# Designing a minibinder for a DUF433 domain-containing protein

The target is a DUF433 domain-containing protein from Cyanophyceae.

Target sequence: MTSSFNEKAEKATIARTERGLTIAGTRITLYDVMDYVTEQYPPKFIRAMLNLTDEQVNDALSYIETHRQEVEAEYQLVLKEAEELRQYYEEQNRELVEKIAKMPPPPGREAAWEKLQLQKARLRAKLEPQT

Starting binder sequence: SLAEFISSVASAMRHIRSRRSALEIMPELHKVVSEAVDNADDDDDDDDDADALISLIWVFLSFIEMFRRFFASPFSAR

Computed backbone of the complex, before any changes:
Amino acid sequence: MTSSFNEKAEKATIARTERGLTIAGTRITLYDVMDYVTEQYPPKFIRAMLNLTDEQVNDALSYIETHRQEVEAEYQLVLKEAEELRQYYEEQNRELVEKIAKMPPPPGREAAWEKLQLQKARLRAKLEPQT
Amino acid sequence: SLAEFISSVASAMRHIRSRRSALEIMPELHKVVSEAVDNADDDDDDDDDADALISLIWVFLSFIEMFRRFFASPFSAR
């Protein structure tokens, strides 16, 4: 006696969760996959970047193709919300970084504090503009 | 604990593969850093707090640069 019940439903590789359409057993949503699909990345790249199995990637892509209009509409809403949050935290983070820059170094940790400032500059330099 | 939080964020940074995951971490990280910065003058504990504060700020700065990178370009391994 096995799962004589809803075997197809329980075997579904895409499920709707509070985060939206989600690859079952993962935190990866179809909107995460859409980030790569819209840039026309191949399935092997998506698999590597999202740390998925080939089956998971293929199931996600099949669902997107079969339900394209629904997934695209939800993706646009997710993008809009993500951009709003990005802008909000970009401003909040900028303010906090400025506050940190005005802090005195903790006593006895001046060298470590200076290293933080150098690391900040190096992290920004790694963000190379596309040319 | 703060040390456990720092370690968890550092671990998450190594495994984040999506803009959504980064957005889920950002609010709590900003809050924890902001509170630690506000409390830096108050207290109490000293050398251990200083090391934790420095580590926390390093994680924060690293995270926000990773965060900006996710939104500036589509996660390329450039």

All structures and binding effects described here come from computation, not from experiment.

## Trial 1

True or false: with R to H at position 19 and D to W at position 51, the binder is predicted to bind less well than the starting design, our baseline?

Result: True, much less well. In the baseline, binder R19 forms a salt bridge with target D35, and binder D51 with target R109. The variant cannot be placed reliably on the target. Both mutations remove a complementary charge, a plausible cause, and both are discarded.

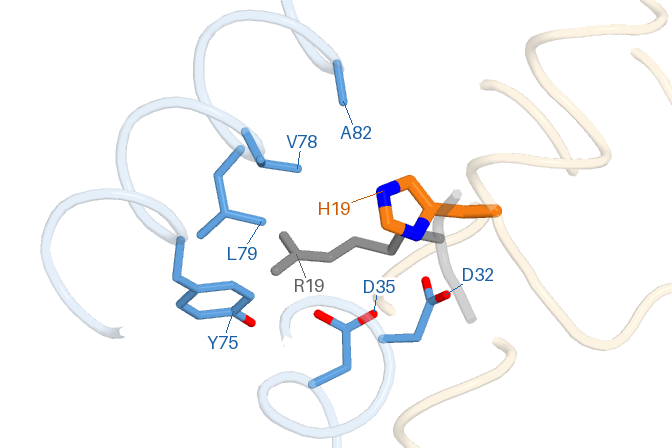
R to H at position 19 near target D32, D35 and A82, with the old side chain gray, the new one orange and target residues blue. These views use one predicted model apiece and draw its polar contacts as dashes; the text follows the consensus of the predictions, so the two can differ.

## Trial 2

How would you summarise the effect of V to W at position 33, S to I at position 34 and F to Q at position 71?

Result: Greatly reduced predicted binding. Binder V33 and S34, in helix 2, lie against target L96, while binder F71 meets target R86. No dependable complex emerges after mutation. Larger side chains may crowd the leucine, though losing the aromatic ring could also matter. The baseline stays.

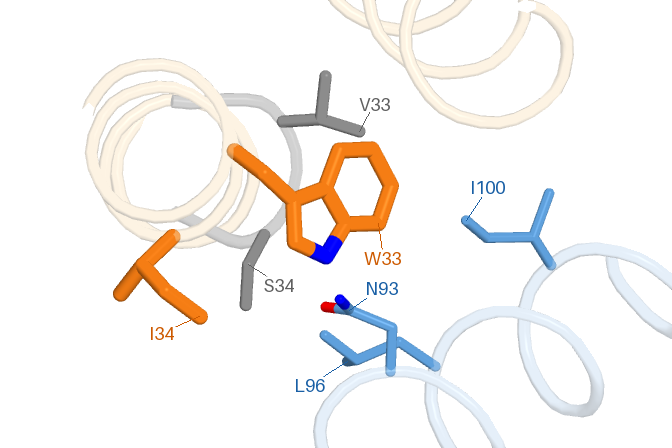
V to W at position 33 and S to I at position 34, with target N93, L96 and I100.

## Trial 3

What is the binding outcome of R to Y at position 19, R to L at position 20, P to I at position 74 and R to T at position 78?

Result: A large predicted reduction. Originally, binder R19 pairs with target D35, binder R20 hydrogen-bonds to the backbone of target R19, and the mutated loop positions lack stable partners. The rejected variant's placement is uncertain, but losing the charge at binder position 19 is again a suspect.

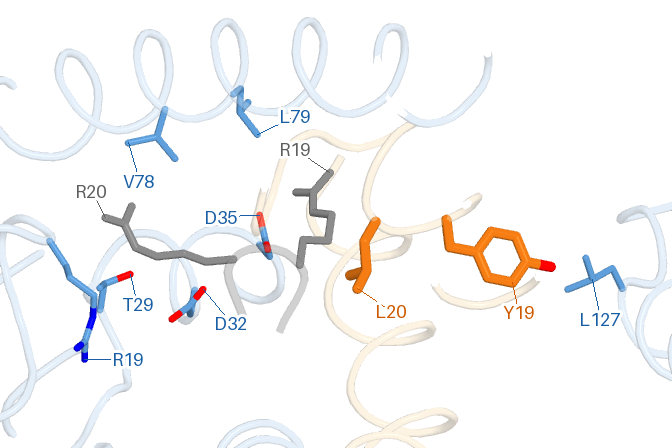
R to Y at position 19 and R to L at position 20, overlaid on the baseline pose near target R19, D32 and D35.

## Trial 4

Do V to W at position 37, S to E at position 62 and E to Q at position 65 weaken the interaction?

Result: Yes, the predicted interaction weakens sharply. Binder V37 nestles among target K99, I100 and M103, binder S62 grazes target L123, and binder E65 pairs with target R124. The variant finds no convincing binding position and is dropped. Tryptophan may be too bulky for the valine's niche.

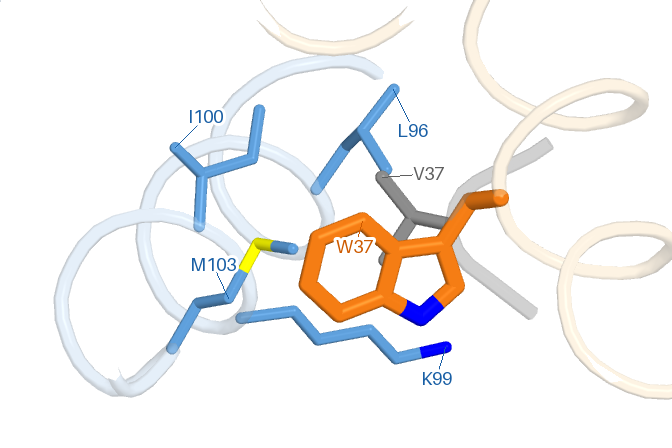
V to W at position 37, with target L96, K99, I100 and M103.

## Trial 5

True or false: binding suffers with L to S at position 23, F to V at position 60, F to Y at position 71 and F to I at position 75?

Result: True, predicted binding is far weaker. Binder S23 only skims target A82 and L85, where leucine packed. Binder V60 loses target N93, L96 and I100, and binder I75 loses target Y36, although binder Y71 still meets target R86. Diminished hydrophobic packing is the likely cost, and the baseline stands.

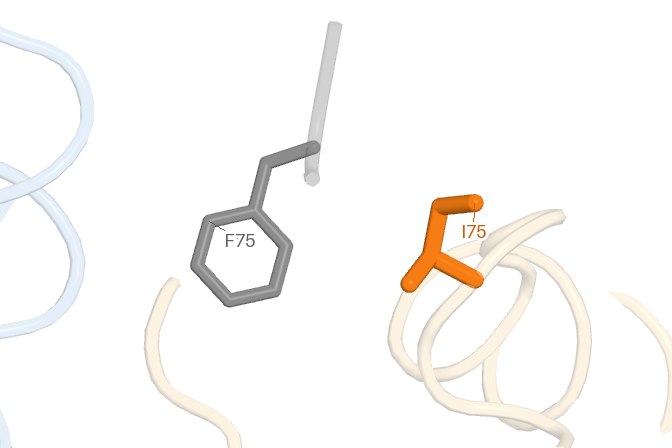
F to I at position 75, with the old binder overlaid on the new pose and no target residue near enough to draw.

## Trial 6

What is the consequence, in brief, of R to K at position 17, S to T at position 18 and F to Y at position 60?

Result: Enhanced predicted binding. Binder Y60, in helix 3, keeps the ring's packing against target N93, L96 and I100 and adds a hydrogen bond to that asparagine. Binder T18 still touches target D32, while binder K17 gives up a hydrogen bond to the backbone of target M49. Tyrosine's hydroxyl seems suited to the polar edge of this hydrophobic patch, though its effect is not isolated. All three mutations enter the baseline.

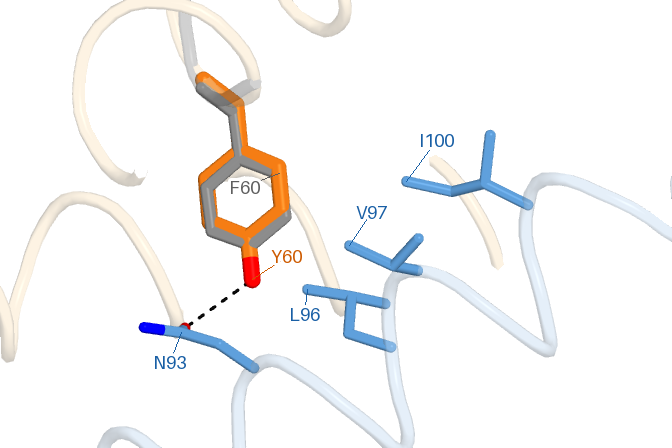
F to Y at position 60, with target N93, L96, V97 and I100.

## Trial 7

What happens to binding with L to K at position 23, I to L at position 57 and F to Y at position 67?

Result: A predicted reduction. Binder K23 trades contact with target A82 for a salt bridge to target E81, and binder L57 retains target I100, W113 and L116. Binder Y67 loosens against target R86 and Y89, and binder V37 loses target I100. The salt bridge apparently cannot offset poorer packing, so nothing is kept.

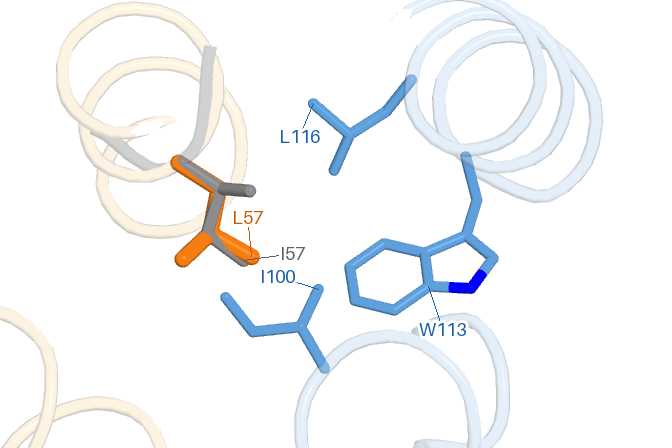
I to L at position 57, with target I100, W113 and L116.

## Trial 8

Is the interaction weakened by H to L at position 30, V to S at position 37, D to Q at position 47 and I to Y at position 64?

Result: Yes, severely, in the prediction. Binder H30, V37 and I64 line the target helix between Y89 and M103, with the histidine hydrogen-bonded to the backbone of target Q92. Binder D47 meets target R109. The discarded variant has no reliable arrangement, perhaps because it removes that hydrogen bond and reshapes the packing surface.

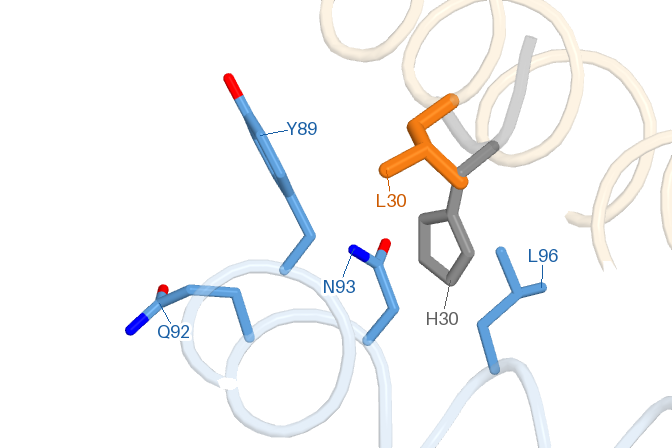
H to L at position 30, with target Y89, Q92, N93 and L96.

## Trial 9

True or false: R to P at position 20, A to L at position 50, I to L at position 54 and E to S at position 65 leave the binder behind the baseline?

Result: True, it is expected to bind far less well. In the baseline these positions touch target R19, P106, the R109 to W113 stretch and L123, respectively. The new contacts cannot be modelled with confidence. Proline could disturb helix 2, or the leucines could fit poorly. The baseline holds.

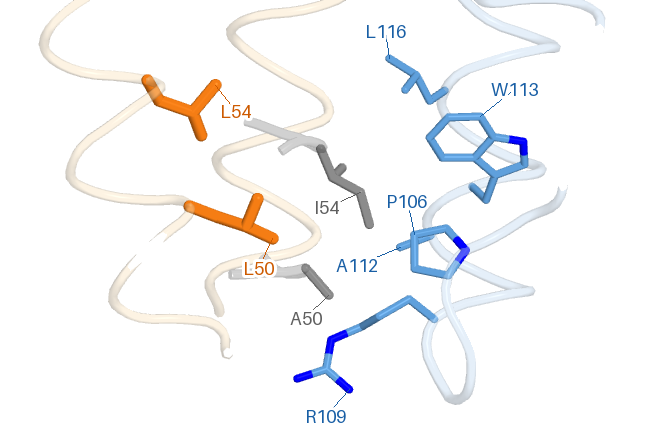
I to L at position 54 and A to L at position 50, overlaid on the baseline pose near target P106, R109 and W113.

## Trial 10

How would you sum up W to S at position 58, L to Y at position 61, F to M at position 71 and F to A at position 75?

Result: Stronger predicted binding. Where binder L61 touched only target K120, tyrosine also reaches target V97, I100, L116 and Q119. Binder S58 exchanges tryptophan's packing for hydrogen bonding to target Q119. Binder M71 keeps target A82 and R86, and binder position 75 shifts from target Y41 to Y36. The small serine may make room for tyrosine to span the target helices, although no trial separates them. All four mutations are carried forward.

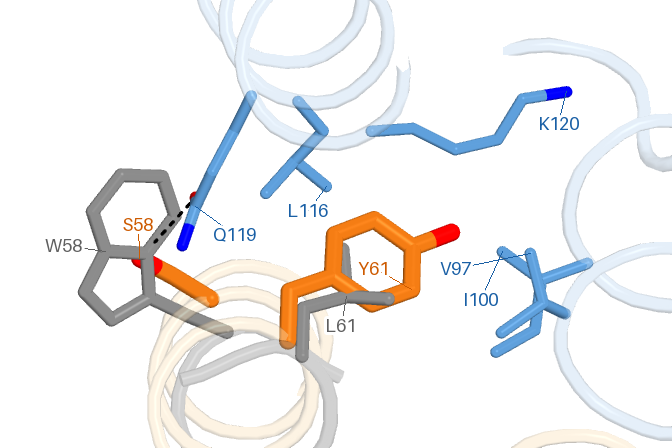
L to Y at position 61 and W to S at position 58, with target V97, I100, L116, Q119 and K120.

## Trial 11

What is the binding outcome of S to D at position 21 and S to N at position 73?

Result: A predicted improvement. Neither serine had a lasting partner. Binder D21 now forms a salt bridge with target R27, taking over from binder E24. Binder N73 hydrogen-bonds to target E39, which binder A75 also reaches. Better matching of these charged target residues probably helps, and both mutations join the baseline.

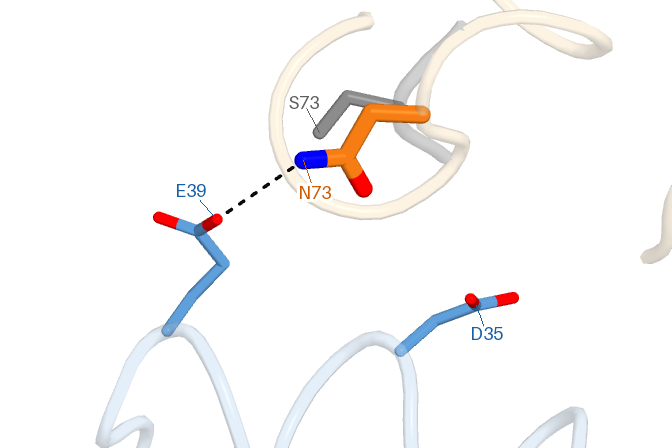
S to N at position 73, with target D35 and E39.

## Trial 12

Do D to Q at position 47 and E to V at position 65 weaken the interaction?

Result: No, the modelled interaction is essentially unaffected. Binder Q47 hydrogen-bonds to target R109, which aspartate only brushed, and binder V65 rests on target L123 as glutamate did. The charge at position 65 appears dispensable here. With no gain, the baseline stays.

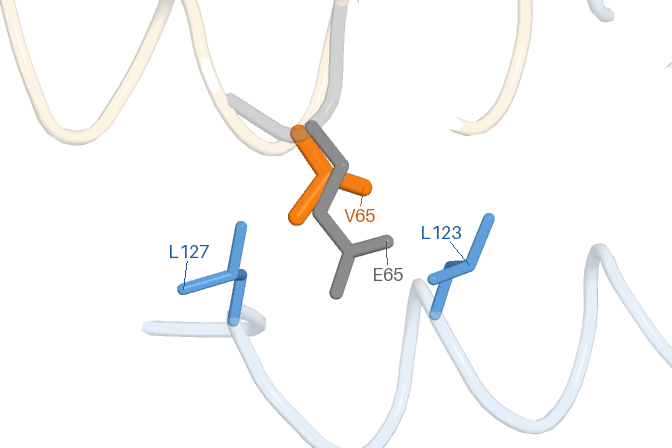
E to V at position 65, with target L123 and L127.

## Trial 13

True or false: with D to L at position 21, I to M at position 64 and N to R at position 73, the binder no longer matches the baseline?

Result: True, predicted binding falls steeply. Binder L21 cannot form the salt bridge to target R27, and binder R73 loses the hydrogen bond to target E39. Binder M64 keeps target N93 and L123 and adds V97, so the polar losses seem the likelier cause. The variant is rejected.

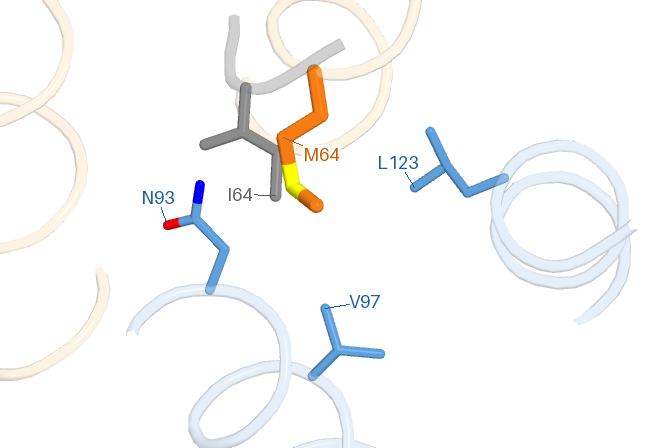
I to M at position 64, with target N93, V97 and L123.

## Trial 14

What, in short, follows from I to N at position 54, I to M at position 64 and F to Y at position 67?

Result: Reduced predicted binding. Binder N54 keeps target W113 and L116 but loses R109 and A112, suggesting that a polar amide suits this surface poorly. Binder M64 again adds target V97, and binder Y67 retains target Y89. Each appeared in an earlier losing variant, so either may share the blame. The baseline is unchanged.

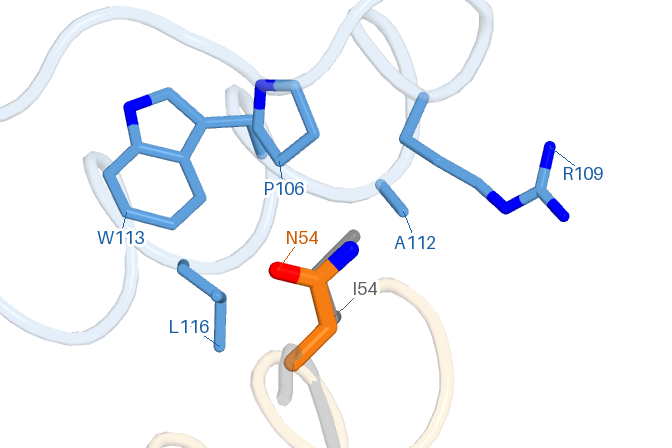
I to N at position 54, with target R109, A112, W113 and L116.

## Trial 15

How does binding respond to I to V at position 57 and R to K at position 68?

Result: No meaningful predicted shift. Binder V57 no longer reaches target W113, which binder L53 now contacts. Binder K68 loses arginine's salt bridge to target E90 and its hydrogen bond to the backbone of target L123. The contacts do not explain why this costs so little. Neither mutation is adopted.

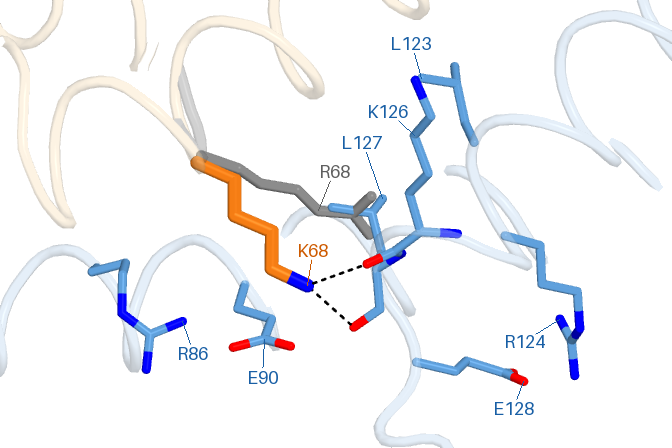
R to K at position 68, with target R86, E90, L123 and L127.

## Trial 16

Do T to I at position 18, P to D at position 27 and L to F at position 53 loosen the interaction?

Result: No, computed binding is about the same. Binder I18 stays against target D32, binder D27 gains a hydrogen bond to target Y89, and binder F53 settles against target M103 and W113. Binder I57 loses that tryptophan, possibly offsetting the gains. The baseline remains.

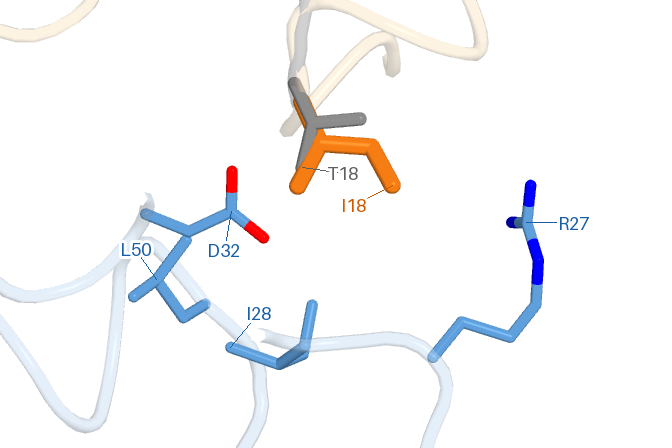
T to I at position 18, with target R27, I28, D32 and L50.

## Trial 17

True or false: binding declines with T to S at position 18, Y to F at position 60 and A to F at position 75?

Result: True, it is predicted to be weaker. Binder S18 and F75 keep their positions' target partners, but binder F60 cannot hydrogen-bond to target N93, and binder N73 loses its bond to target E39. This suggests those bonds matter, without singling out either. The reversions are dropped.

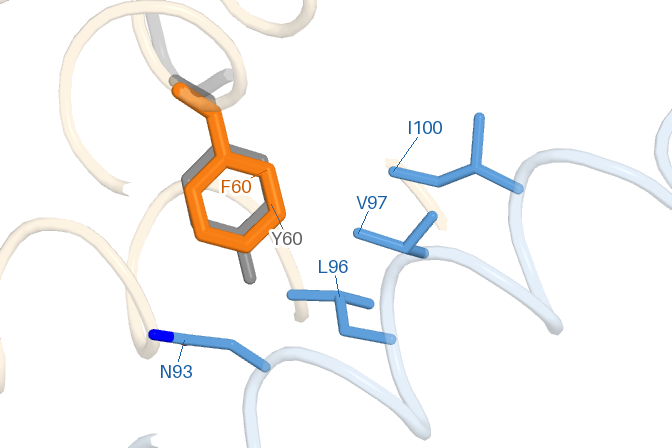
Y to F at position 60, with target N93, L96, V97 and I100.

## Trial 18

How would you summarise D to E at position 21, P to A at position 27 and R to M at position 78?

Result: Essentially unaltered predicted binding. Binder E21 slips away from target R27, but binder E24 resumes that salt bridge, which may compensate. Binder A27 remains marginal to target Y89, and binder M78 lies against target M49 as arginine did. The baseline is retained.

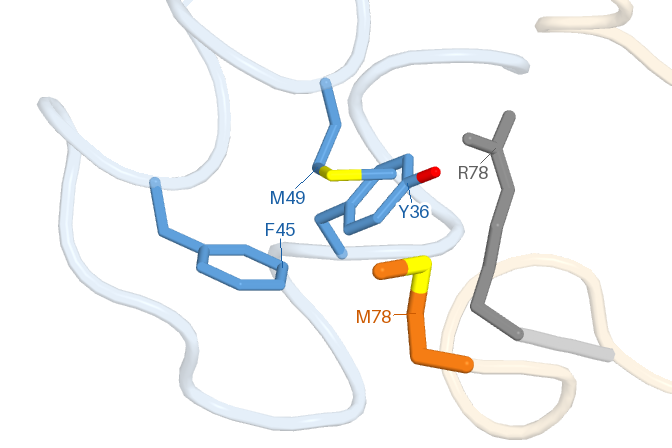
R to M at position 78, with target Y36, F45 and M49.

## What the predictions favor

The best design comes from trial 11 and includes the mutations of trials 6 and 10. It is predicted to bind far better than the start, with a confidently modelled interface.

Final binder sequence: SLAEFISSVASAMRHIKTRRDALEIMPELHKVVSEAVDNADDDDDDDDDADALISLISVYYSFIEMFRRFMANPASAR

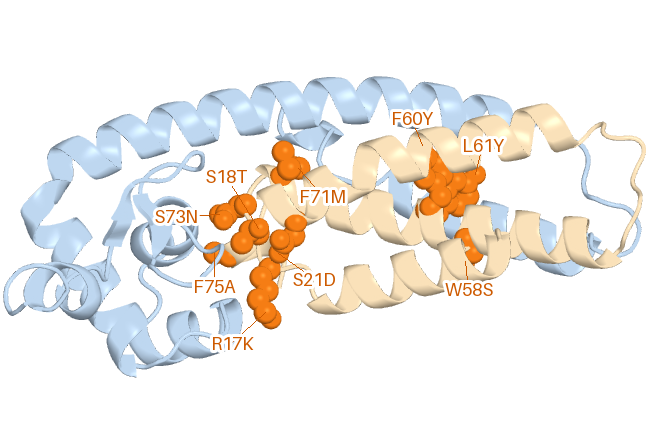
The final complex, with the target pale blue, the binder pale orange and side chains that differ from the start as orange spheres.

Because mutations came in groups, preferences at single positions are inferences. The predictions favor compact hydrophobic side chains at binder positions 33, 37, 54 and 57, against the surface formed by target L96, I100, M103, W113 and L116. Beside them, they favor tyrosines at binder positions 60 and 61, the first bonding to target N93 and the second spanning the target helices, with a small polar residue at 58 facing target Q119. Binder L23, H30, I64 and F67 extend the packing along target L85 to L96.

Around this core, the predictions favor matched polar groups: binder R19 with target D35, binder D51 with target R109, an acid at binder position 21 or 24 with target R27, and binder N73 with target E39. They disfavor combinations that break these pairs, put tryptophan at binder position 33 or 37, make position 23, 37 or 54 polar, or remove the ring at position 60.